The starting design was an antibody Fv modelled against a DUF1653 domain-containing protein from unclassified Ounavirinae.

Starting design: VH: EVQLVESGPALVKPTQTLTLTCSFSGFSLEKPFVKVSWIRQPPGKALEWLALISYFSGSDYITYSSSLKTRLTISKDTSKSQVVLTMTNMDPVDTATYYCARSQPLELGGGNAFDLWGRGTLVTVSS VL: QPVLTQPPSASGTPGQRVTISCSGSSSKVGRSYVSWYQQVPGTAPKLLIYGNNKRPSGVPDRFSGSKSATSASLAISGLQSEDEADYYCAAYDKGPNDEWVFGGGTKLTVL

Target: MVQFSSKLPKYLCYKPRQGLYEVLSWCNIKVESTDEWVRGLVYRSNETGEVYSRPLTAFTENFEVFYS

Modelled complex:
Amino acid sequence: MVQFSSKLPKYLCYKPRQGLYEVLSWCNIKVESTDEWVRGLVYRSNETGEVYSRPLTAFTENFEVFYS
Amino acid sequence: EVQLVESGPALVKPTQTLTLTCSFSGFSLEKPFVKVSWIRQPPGKALEWLALISYFSGSDYITYSSSLKTRLTISKDTSKSQVVLTMTNMDPVDTATYYCARSQPLELGGGNAFDLWGRGTLVTVSS
Amino acid sequence: QPVLTQPPSASGTPGQRVTISCSGSSSKVGRSYVSWYQQVPGTAPKLLIYGNNKRPSGVPDRFSGSKSATSASLAISGLQSEDEADYYCAAYDKGPNDEWVFGGGTKLTVL
């Protein structure tokens, strides 16, 4: 599990594909199975421009986080 | 000086295996998000991407053109600053200029692009 | 098979504006950054536009790019004789197999 600070990350690396992702914002994600709201990130592939979201707790050690 | 230089045989016979070397200087594959590709161009025809390699934290990332995947192998030698392409079962239709090129992000939100190209090396496949 | 389609040729006279299209499926063009390359005959390609519409240092501002859901466009204003070259679009197709795709190329003639 990746640890996050209170500051918004700048970008991410997905290490298996060595993909660069620009972090766009925090978000709140409704987890339908638990009916809970969890904190997440909205991020964009710098390879394709596609936008994704993911709960903070769902970022595996395959991700590296960069704040600057 | 930042550059890439292709080397290998100018002439290959059909069915032989081609081995091409891309020697680069002025940058490192160990820098995050830097990737090296091979791209070919038959005389008078379009560019065709072949393969890509990158490296981060002890792991390689490799991908191949889906149409040529079974014939291609890409590898690196970090100590020599080289990337090597092997292409099996060469045929006269594989006659082309072969380029190596670097792709990288130039800025966040700007995508990746091939910002540095070698001069190319002509490989002729003749029976 | 995924294809980026360009017109095989284009032409204009000095001072005119020409555009070169690059079309494909929404998964190839609409969800991908497009880059453009200029190739003067006998030389290696050179990066002209990245990120759909951005110019690297040293590329004149008369070159511009744009993108829609299924098409990208390179525009050259104030056409000059040295703009006579081949032009290629490219995109990175992230699917089951990650791969770069080039357009078929456009030969620009300056009349």
């Amino acid at each position: 599990m990746v640890q996050f600070s209170s500051k918004l990350p700048k970008y991410l690396c997905y290490k298996p594909r060595q993909g660069l992702y620009e972090v766009l914002s925090w978000c709140n994600i409704k987890v339908e199975s638990t009916d809970e709201w969890v904190r997440g990130l909205v991020y964009r592939s710098n390879e394709t421009g596609e936008v994704y979201s993911r709960p903070l707790t769902a970022f595996t050690e395959n991700f590296e986080v960069f704040y600057s | 000086e930042v550059q890439l230089v292709e080397s290998g045989p100018a002439l290959v016979k059909p069915t032989q295996t081609l081995t091409l070397t891309c020697s680069f200087s002025g940058f490192s594959l160990e820098k995050p998000f830097v990737k090296v590709s091979w791209i070919r161009q038959p005389p008078g025809k379009a560019l065709e991407w072949l393969a890509l390699i990158s490296y981060f934290s002890g792991s390689d990332y490799i991908t191949y053109s889906s149409s040529l995947k079974t014939r291609l192998t890409i590898s690196k030698d970090t100590s020599k600053s080289q990337v090597v392409l092997t292409m099996t079962n060469m045929d006269p239709v594989d006659t082309a200029t072969y380029y190596c090129a670097r792709s990288q992000p130039l800025e966040l939100g700007g995508g990746n692009a091939f910002d540095l190209w070698g001069r190319g090396t002509l490989v002729t496949v003749s029976s | 098979q995924p294809v980026l389609t360009q017109p095989p040729s284009a032409s204009g006279t000095p001072g005119q504006r020409v555009t070169i299209s690059c079309s494909g499926s929404s998964s190839k063009v609409g969800r991908s950054y497009v880059s453009w390359y200029q190739q003067v005959p006998g030389t290696a390609p050179k990066l002209l536009i990245y990120g759909n519409n951005k110019r690297p240092s040293g590329v004149p501002d008369r070159f511009s790019g744009s993108k829609s859901a299924t098409s990208a466009s390179l525009a050259i204003s104030g056409l000059q004789s040295e703009d006579e070259a081949d032009y290629y679009c490219a995109a990175y197709d992230k699917g089951p197999n990650d791969e770069w795709v080039f357009g078929g190329g456009t030969k620009l003639t300056v009349l």

Numbering is sequential along each chain. Antibody residues carry the label VH or VL, and unlabelled residues are the target's. Every structure and binding effect described here came from a computer prediction, not from measurement.

VH Phe33 lay across the target's strand residues Tyr11, Cys13, Gln18, Gly19 and Leu20, and CDR-H2 gathered around Gln18. CDR-H3 set VH Pro105 and VH Leu108 against Leu20, while its backbone hydrogen-bonded to Asn46 in a target loop. The light chain covered that loop and formed salt bridges with Arg17, Glu47 and Glu50. Each mutant was compared with the parent sequence, meaning the best design up to that point.

## Mutant 1: VH 33 and 111

Threonine went in place of VH Phe33, which covered the patch around Tyr11 and Leu20, and leucine in place of VH Gly111, which grazed Asn46. Computed binding fell sharply. No reliable pose emerged, so lost aromatic packing and crowding near Asn46 were only possible explanations.

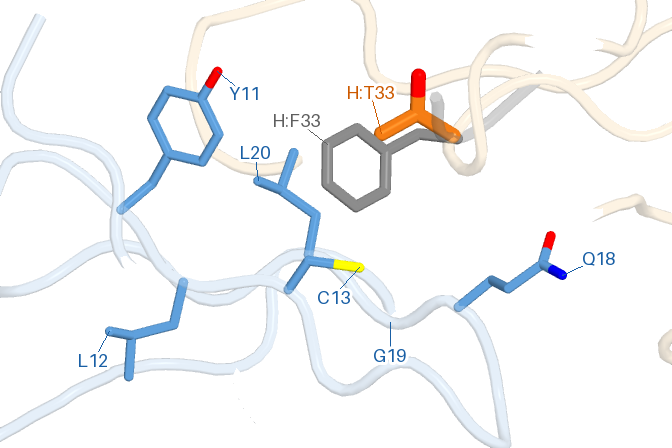
Threonine (orange) in place of VH Phe33 (gray) is overlaid on the parent's pose, with target residues including Tyr11, Cys13 and Leu20 in blue. Here and below, any dashes link polar atoms that lie close in one sampled model; the discussion ignores those that don't recur across predictions.

## Mutant 2: VH 57 and 60

This mutant had arginine in place of VH Ser57, which made no lasting target contact, and tyrosine in place of VH Asp60, which brushed Gln18. It ranked far better and became the parent sequence.

The arginine formed a salt bridge with Glu64, while the tyrosine still only brushed Gln18. VH Gly111 and VH Asn112 gained hydrogen bonds to Asn46, and VL Ser32 settled against Thr48. Reaching an acidic residue with a long, positive side chain probably helped, although neither change was tested alone.

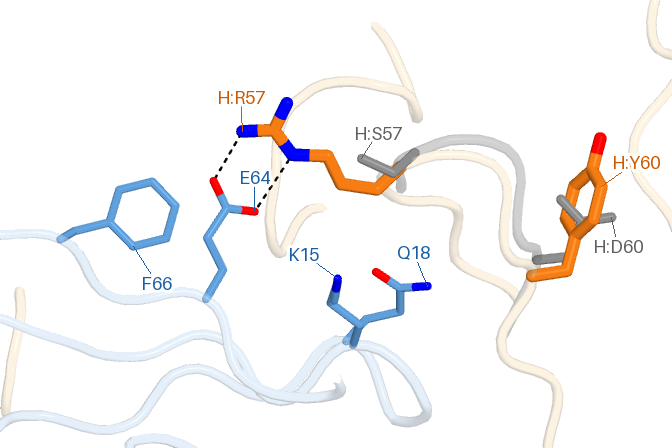
Arginine in place of VH Ser57 and tyrosine in place of VH Asp60 are shown with Gln18 and Glu64.

## Mutant 3: VH 54 and 112

Isoleucine was put in place of VH Ser54, then in faint contact with Gln18, and lysine in place of VH Asn112, which hydrogen-bonded to Asn46 and rested on Glu47. The pair was expected to hurt badly. The complex could not be placed with confidence, but both new side chains may have been too large for their sites.

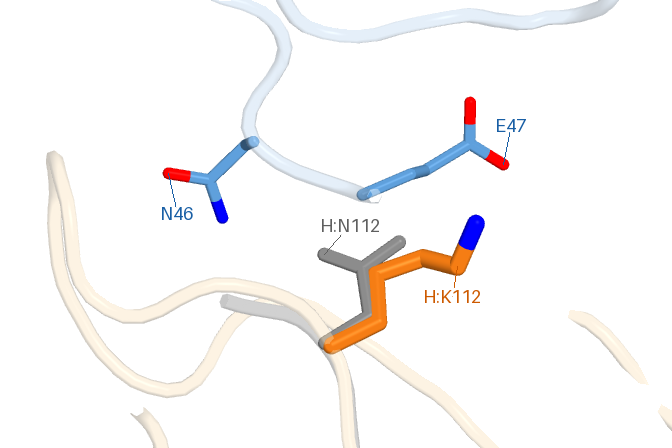
Lysine in place of VH Asn112 is overlaid on the parent's pose beside Asn46 and Glu47.

## Mutant 4: VH 108 and 110

Phenylalanine stood in place of VH Leu108, which lay against Lys10, Tyr11, Leu20 and Glu22, and lysine in place of VH Gly110, whose backbone bonded to Asn46. The mutant ranked far worse. The ring reached only Tyr11 and Leu20, whereas the lysine kept the backbone bond. A flat ring may have fitted less well than branched leucine, or the loop may have needed glycine's flexibility.

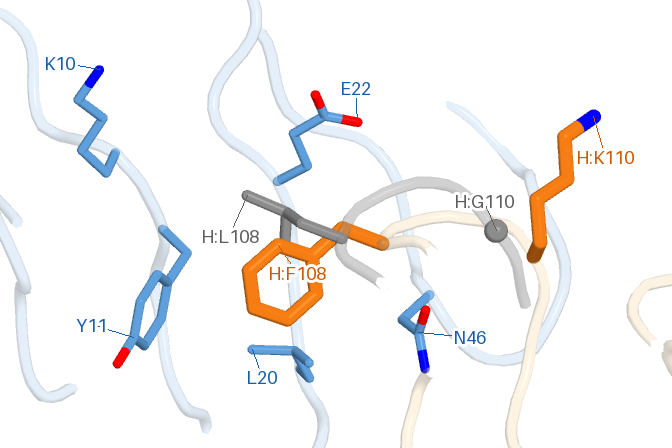
Phenylalanine in place of VH Leu108 and lysine in place of VH Gly110 appear with Tyr11, Leu20 and Asn46.

## Mutant 5: VH 33 and 56

The changes were tyrosine in place of VH Phe33, on the Tyr11 and Leu20 patch, and glycine in place of VH Phe56, which touched Cys13 and Gln18. Computed binding went down. The tyrosine made a backbone hydrogen bond to Gln18 but lost Tyr11 and Gly19, and the glycine hardly reached Gln18. Thinner hydrophobic cover over the strands was a likely cause.

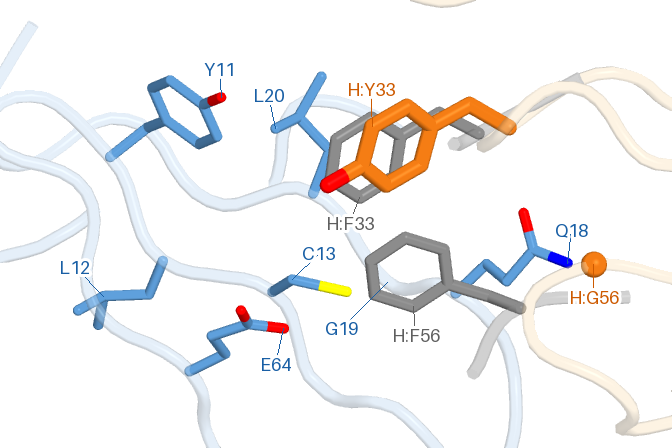
Tyrosine in place of VH Phe33 and glycine in place of VH Phe56 are drawn with Tyr11, Cys13 and Gln18.

## Mutant 6: VH 108 and VL 31

Phenylalanine in place of VH Leu108, which spanned Lys10, Tyr11, Leu20 and Glu22, now came with asparagine in place of VL Arg31, which skimmed Thr48. Together they were predicted to destabilize the complex strongly. The ring kept leucine's partners and the asparagine met Glu50, but VH Asn112 lost its bonds to Asn46. Two poor results cast suspicion on this phenylalanine without isolating it.

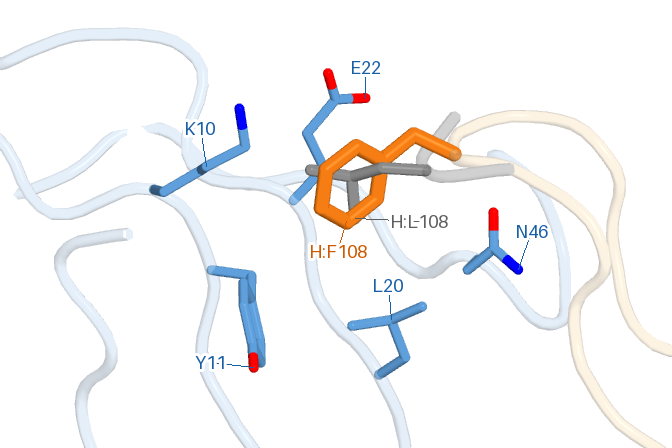
Phenylalanine in place of VH Leu108 is shown with Lys10, Tyr11, Leu20 and Glu22.

## Mutant 7: VH 112 and VL 92

Phenylalanine went in place of both VH Asn112 and VL Tyr92. Each had touched Glu47, and the asparagine also bonded to Asn46. The result ranked worse. Both rings stayed against Glu47, and VH Phe112 also contacted Leu20 and Asn46, but without hydrogen bonds. Added packing apparently did not make up for the polar contacts.

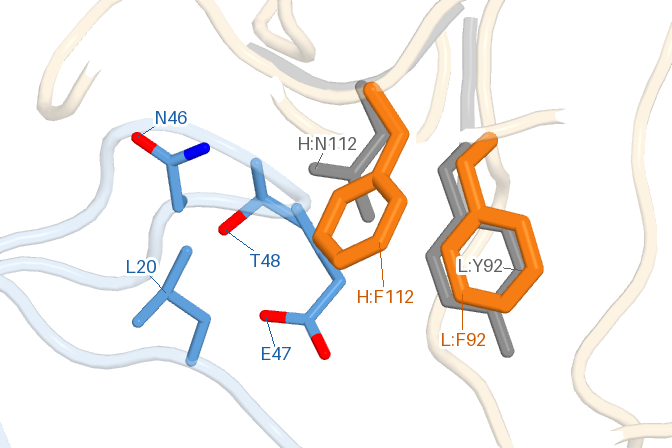
Phenylalanines in place of VH Asn112 and VL Tyr92 appear with Leu20, Asn46 and Glu47.

## Mutant 8: VH 36 and 113

Leucine was put in place of VH Val36 and glycine in place of VH Ala113, neither of which was in steady contact with the target. Computed binding went up, and this mutant became the parent sequence. The new residues made no steady contact either, but the backbone of VH Glu107 gained a hydrogen bond to Asn46. The effect was presumably indirect, perhaps through a small adjustment of CDR-H3.

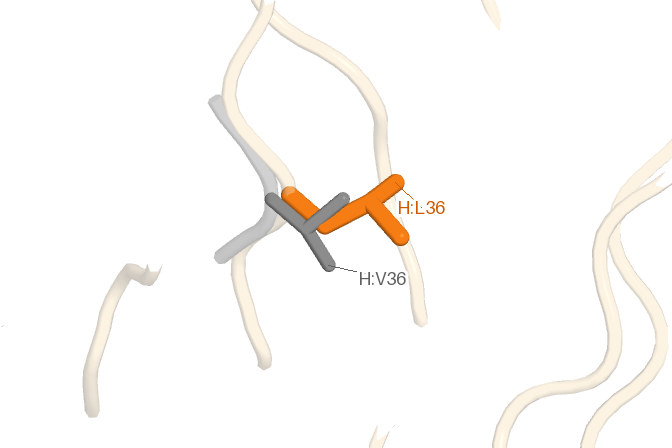
Leucine in place of VH Val36 is shown with no target residue near enough to draw.

## Mutant 9: VH 110 and VL 32

This mutant carried isoleucine in place of VH Gly110, a backbone partner of Asn46, and arginine in place of VL Ser32, which rested on Thr48. It ranked far below the parent sequence. The backbone bond survived, but the arginine only grazed Thr48, and VH Phe33 lost Gln18 and Gly19. Extra bulk at either site may have shifted the antibody.

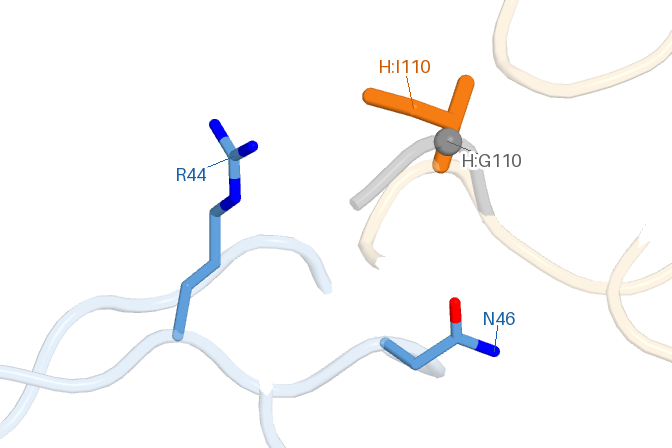
Isoleucine in place of VH Gly110 is drawn beside Arg44 and Asn46.

## Mutant 10: VH 109 and VL 32

Leucine stood in place of VH Gly109, whose backbone also bonded to Asn46, and lysine in place of VL Ser32, next to Thr48. A large drop in computed binding followed. The leucine reached Lys10, Leu20 and Glu22, and the lysine formed a salt bridge with Glu50. These gains seemingly counted for less than losing the glycine's bond to Asn46 and the contacts of VH Phe33 with Tyr11 and Gly19.

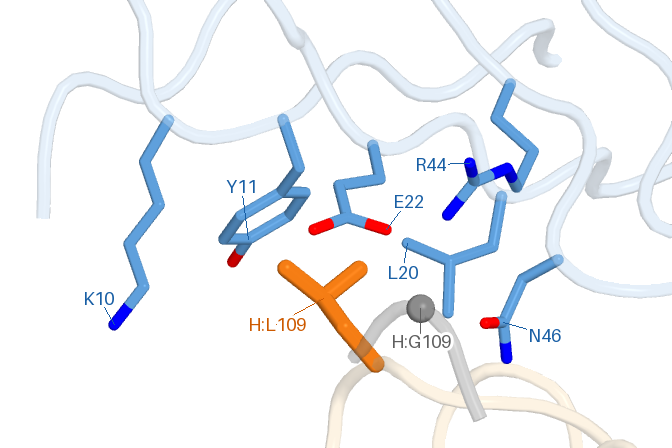
Leucine in place of VH Gly109 appears with Lys10, Leu20, Glu22 and Asn46.

## Mutant 11: VH 108 and 111

Histidine went in place of VH Leu108, on the strands around Leu20, and threonine in place of VH Gly111, whose backbone bonded to Asn46. The changes were expected to hurt greatly. There was no dependable pose to explain this, though a polar ring might suit the leucine's site poorly, and branched threonine could restrict the loop.

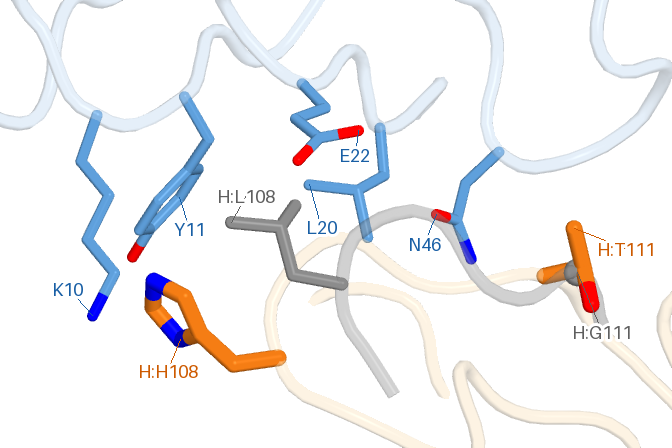
Histidine in place of VH Leu108 and threonine in place of VH Gly111 are overlaid on the parent's pose near Tyr11, Leu20 and Asn46.

## Mutant 12: VH 105 and VL 95

The changes were phenylalanine in place of VH Pro105, which leaned on Leu20, and tyrosine in place of VL Gly95, which had no steady target partner. Computed binding dropped steeply. The phenylalanine kept Leu20 and the tyrosine brushed Tyr52, but VH Asn112 lost its hydrogen bonds to Asn46. Proline's rigid ring may have helped to shape CDR-H3.

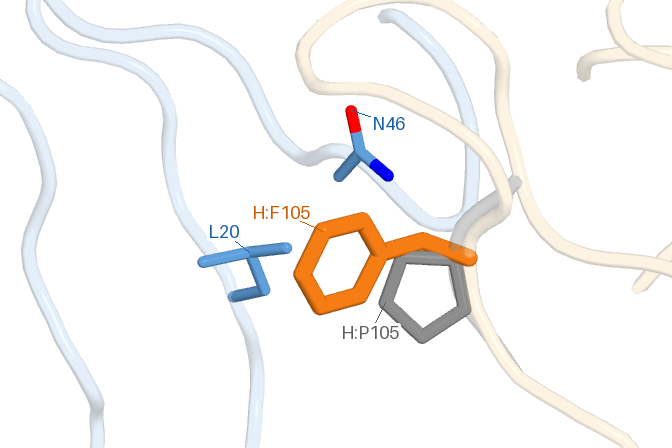
Phenylalanine in place of VH Pro105 is shown with Leu20 and Asn46.

## Mutant 13: VH 61 and 112

Leucine was put in place of VH Tyr61, which lay along Arg17 and Gln18, and glutamate in place of VH Asn112, the partner of Asn46 and Glu47. This combination ranked worse. The leucine kept both contacts, but the glutamate lost the Asn46 bonds and brought a negative charge close to Glu47, whose salt bridge with VH Lys35 disappeared. Repulsion plausibly contributed.

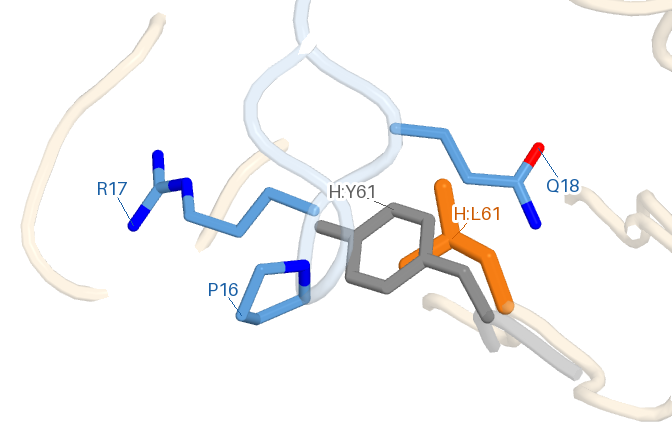
Leucine in place of VH Tyr61 is drawn with Pro16, Arg17 and Gln18.

## Mutant 14: VH 108 and 109

This mutant had arginine in place of VH Leu108, which covered Lys10, Tyr11, Leu20 and Glu22, and serine in place of VH Gly109, which bonded to Asn46. It was predicted to destabilize the complex. The arginine retained only Tyr11 and formed no salt bridge with Glu22, while the serine's backbone bonded to Arg44 instead. Reduced packing and a rearranged hold on Asn46 were the likely costs.

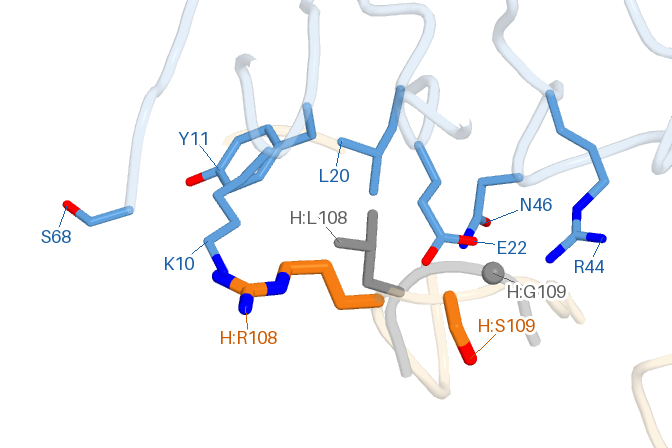
Arginine in place of VH Leu108 and serine in place of VH Gly109 appear with Tyr11, Glu22, Arg44 and Asn46.

## Mutant 15: VH 61 and 112

Tryptophan stood in place of VH Tyr61, against Arg17 and Gln18, and glutamine in place of VH Asn112, against Asn46 and Glu47. Computed binding declined. The tryptophan traded Gln18 for Pro16, and the glutamine touched Glu47 without bonding to Asn46. Glutamine carries the same amide one carbon farther out, so asparagine's length may have mattered as well as its chemistry.

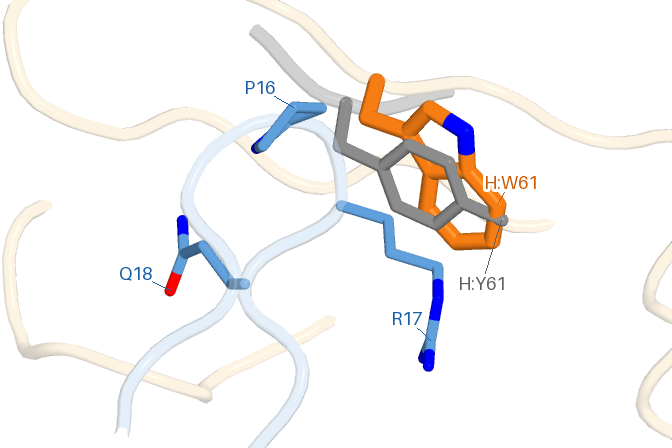
Tryptophan in place of VH Tyr61 is shown beside Pro16, Arg17 and Gln18.

## Mutant 16: VH 105 and VL 33

Phenylalanine went in place of both VH Pro105, on Leu20, and VL Tyr33, which touched Asn46, Thr48 and Gly49 and shared a backbone hydrogen bond with Thr48. The mutant ranked much worse. Both positions kept their contacts, yet VH Glu107 and VH Asn112 lost backbone bonds to Asn46. As in mutant 12, this suggested a structural role for the proline, although the missing tyrosine hydroxyl could also have mattered.

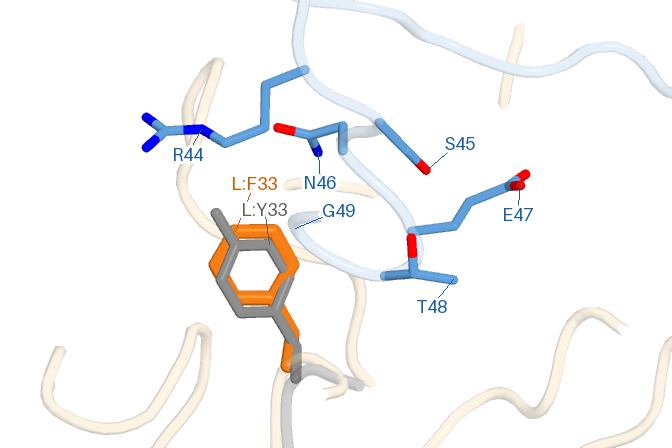
Phenylalanine in place of VL Tyr33 is drawn with Asn46, Thr48 and Gly49.

## Mutant 17: VH 54 and 61

Histidine was put in place of VH Ser54, which hydrogen-bonded to Gln18, and glutamate in place of VH Tyr61, which lay on Arg17 and Gln18. The prediction was a much less stable complex. The histidine scarcely met Gln18, and the glutamate found no steady partner, even in positively charged Arg17. This region seemed to prefer a small hydroxyl and a packing ring.

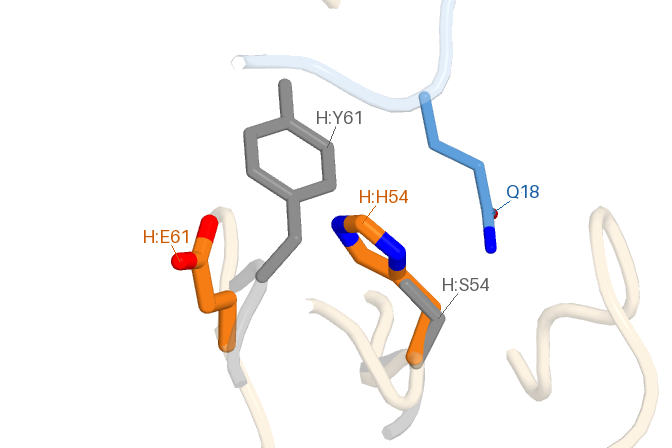
Histidine in place of VH Ser54 and glutamate in place of VH Tyr61 appear near Gln18, with the parent overlaid on the mutant's pose.

## Mutant 18: VH 111 and VL 95

The changes were aspartate in place of VH Gly111, a backbone partner of Asn46, and glutamine in place of VL Gly95, which lacked a steady contact. Computed binding went far down, and the pose was too uncertain to interpret. All three replacements of VH Gly111 had this result, hinting that it had little room for a side chain, though each came with another change.

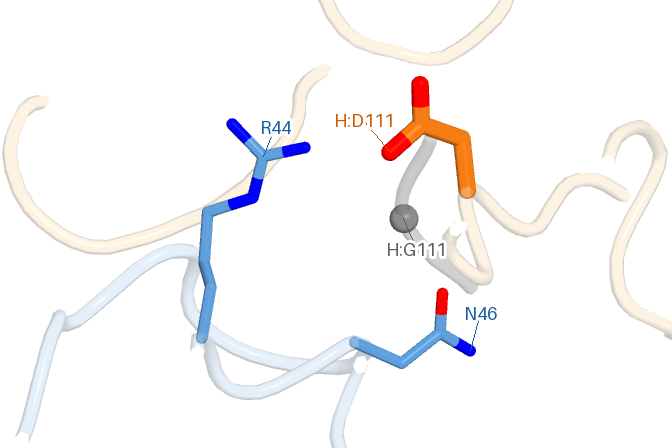
Aspartate in place of VH Gly111 is shown with Arg44 and Asn46.

## The best design and what the predictions favored

Mutant 8 was the best overall: VH: EVQLVESGPALVKPTQTLTLTCSFSGFSLEKPFVKLSWIRQPPGKALEWLALISYFRGSYYITYSSSLKTRLTISKDTSKSQVVLTMTNMDPVDTATYYCARSQPLELGGGNGFDLWGRGTLVTVSS VL: QPVLTQPPSASGTPGQRVTISCSGSSSKVGRSYVSWYQQVPGTAPKLLIYGNNKRPSGVPDRFSGSKSATSASLAISGLQSEDEADYYCAAYDKGPNDEWVFGGGTKLTVL

It carried arginine in place of VH Ser57, tyrosine in place of VH Asp60, leucine in place of VH Val36 and glycine in place of VH Ala113. It ranked far better than the starting design, and its interface was predicted with moderate confidence.

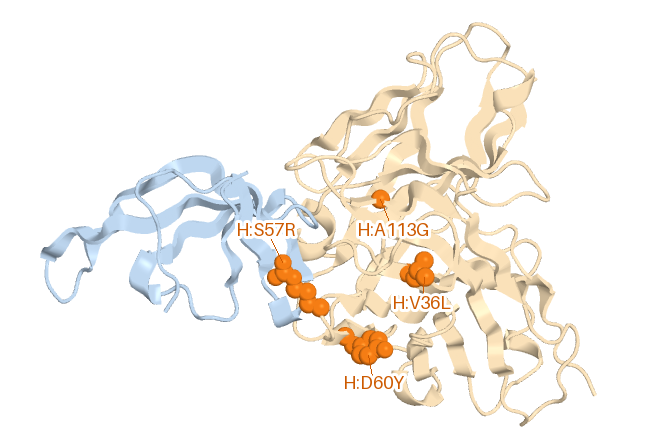
The whole final complex is shown with the target pale blue, the binder pale orange and the side chains that differ from the start as orange spheres.

Because changes came in pairs, preferences at single positions remain inferences. On the strands around Tyr11 and Leu20, the predictions favored hydrophobic cover from phenylalanine at VH 33, leucine at VH 108 and proline at VH 105. Around Asn46, they favored backbone hydrogen bonds from glycines at VH 109 to 111 and a short, neutral asparagine at VH 112, with VL Tyr33 alongside. Near Gln18, they favored a small serine at VH 54 and tyrosine at VH 61. Complementary charges completed the interface: VH Arg57 with Glu64, VH Lys35 and VL Lys94 with Glu47, and VL Asp98 with Arg17.

The predictions argued against adding side chains to those three glycines, putting rings or a charge at VH 108, and placing an acid beside Glu47. They favored keeping the established contacts and changing positions that had touched the target little or not at all.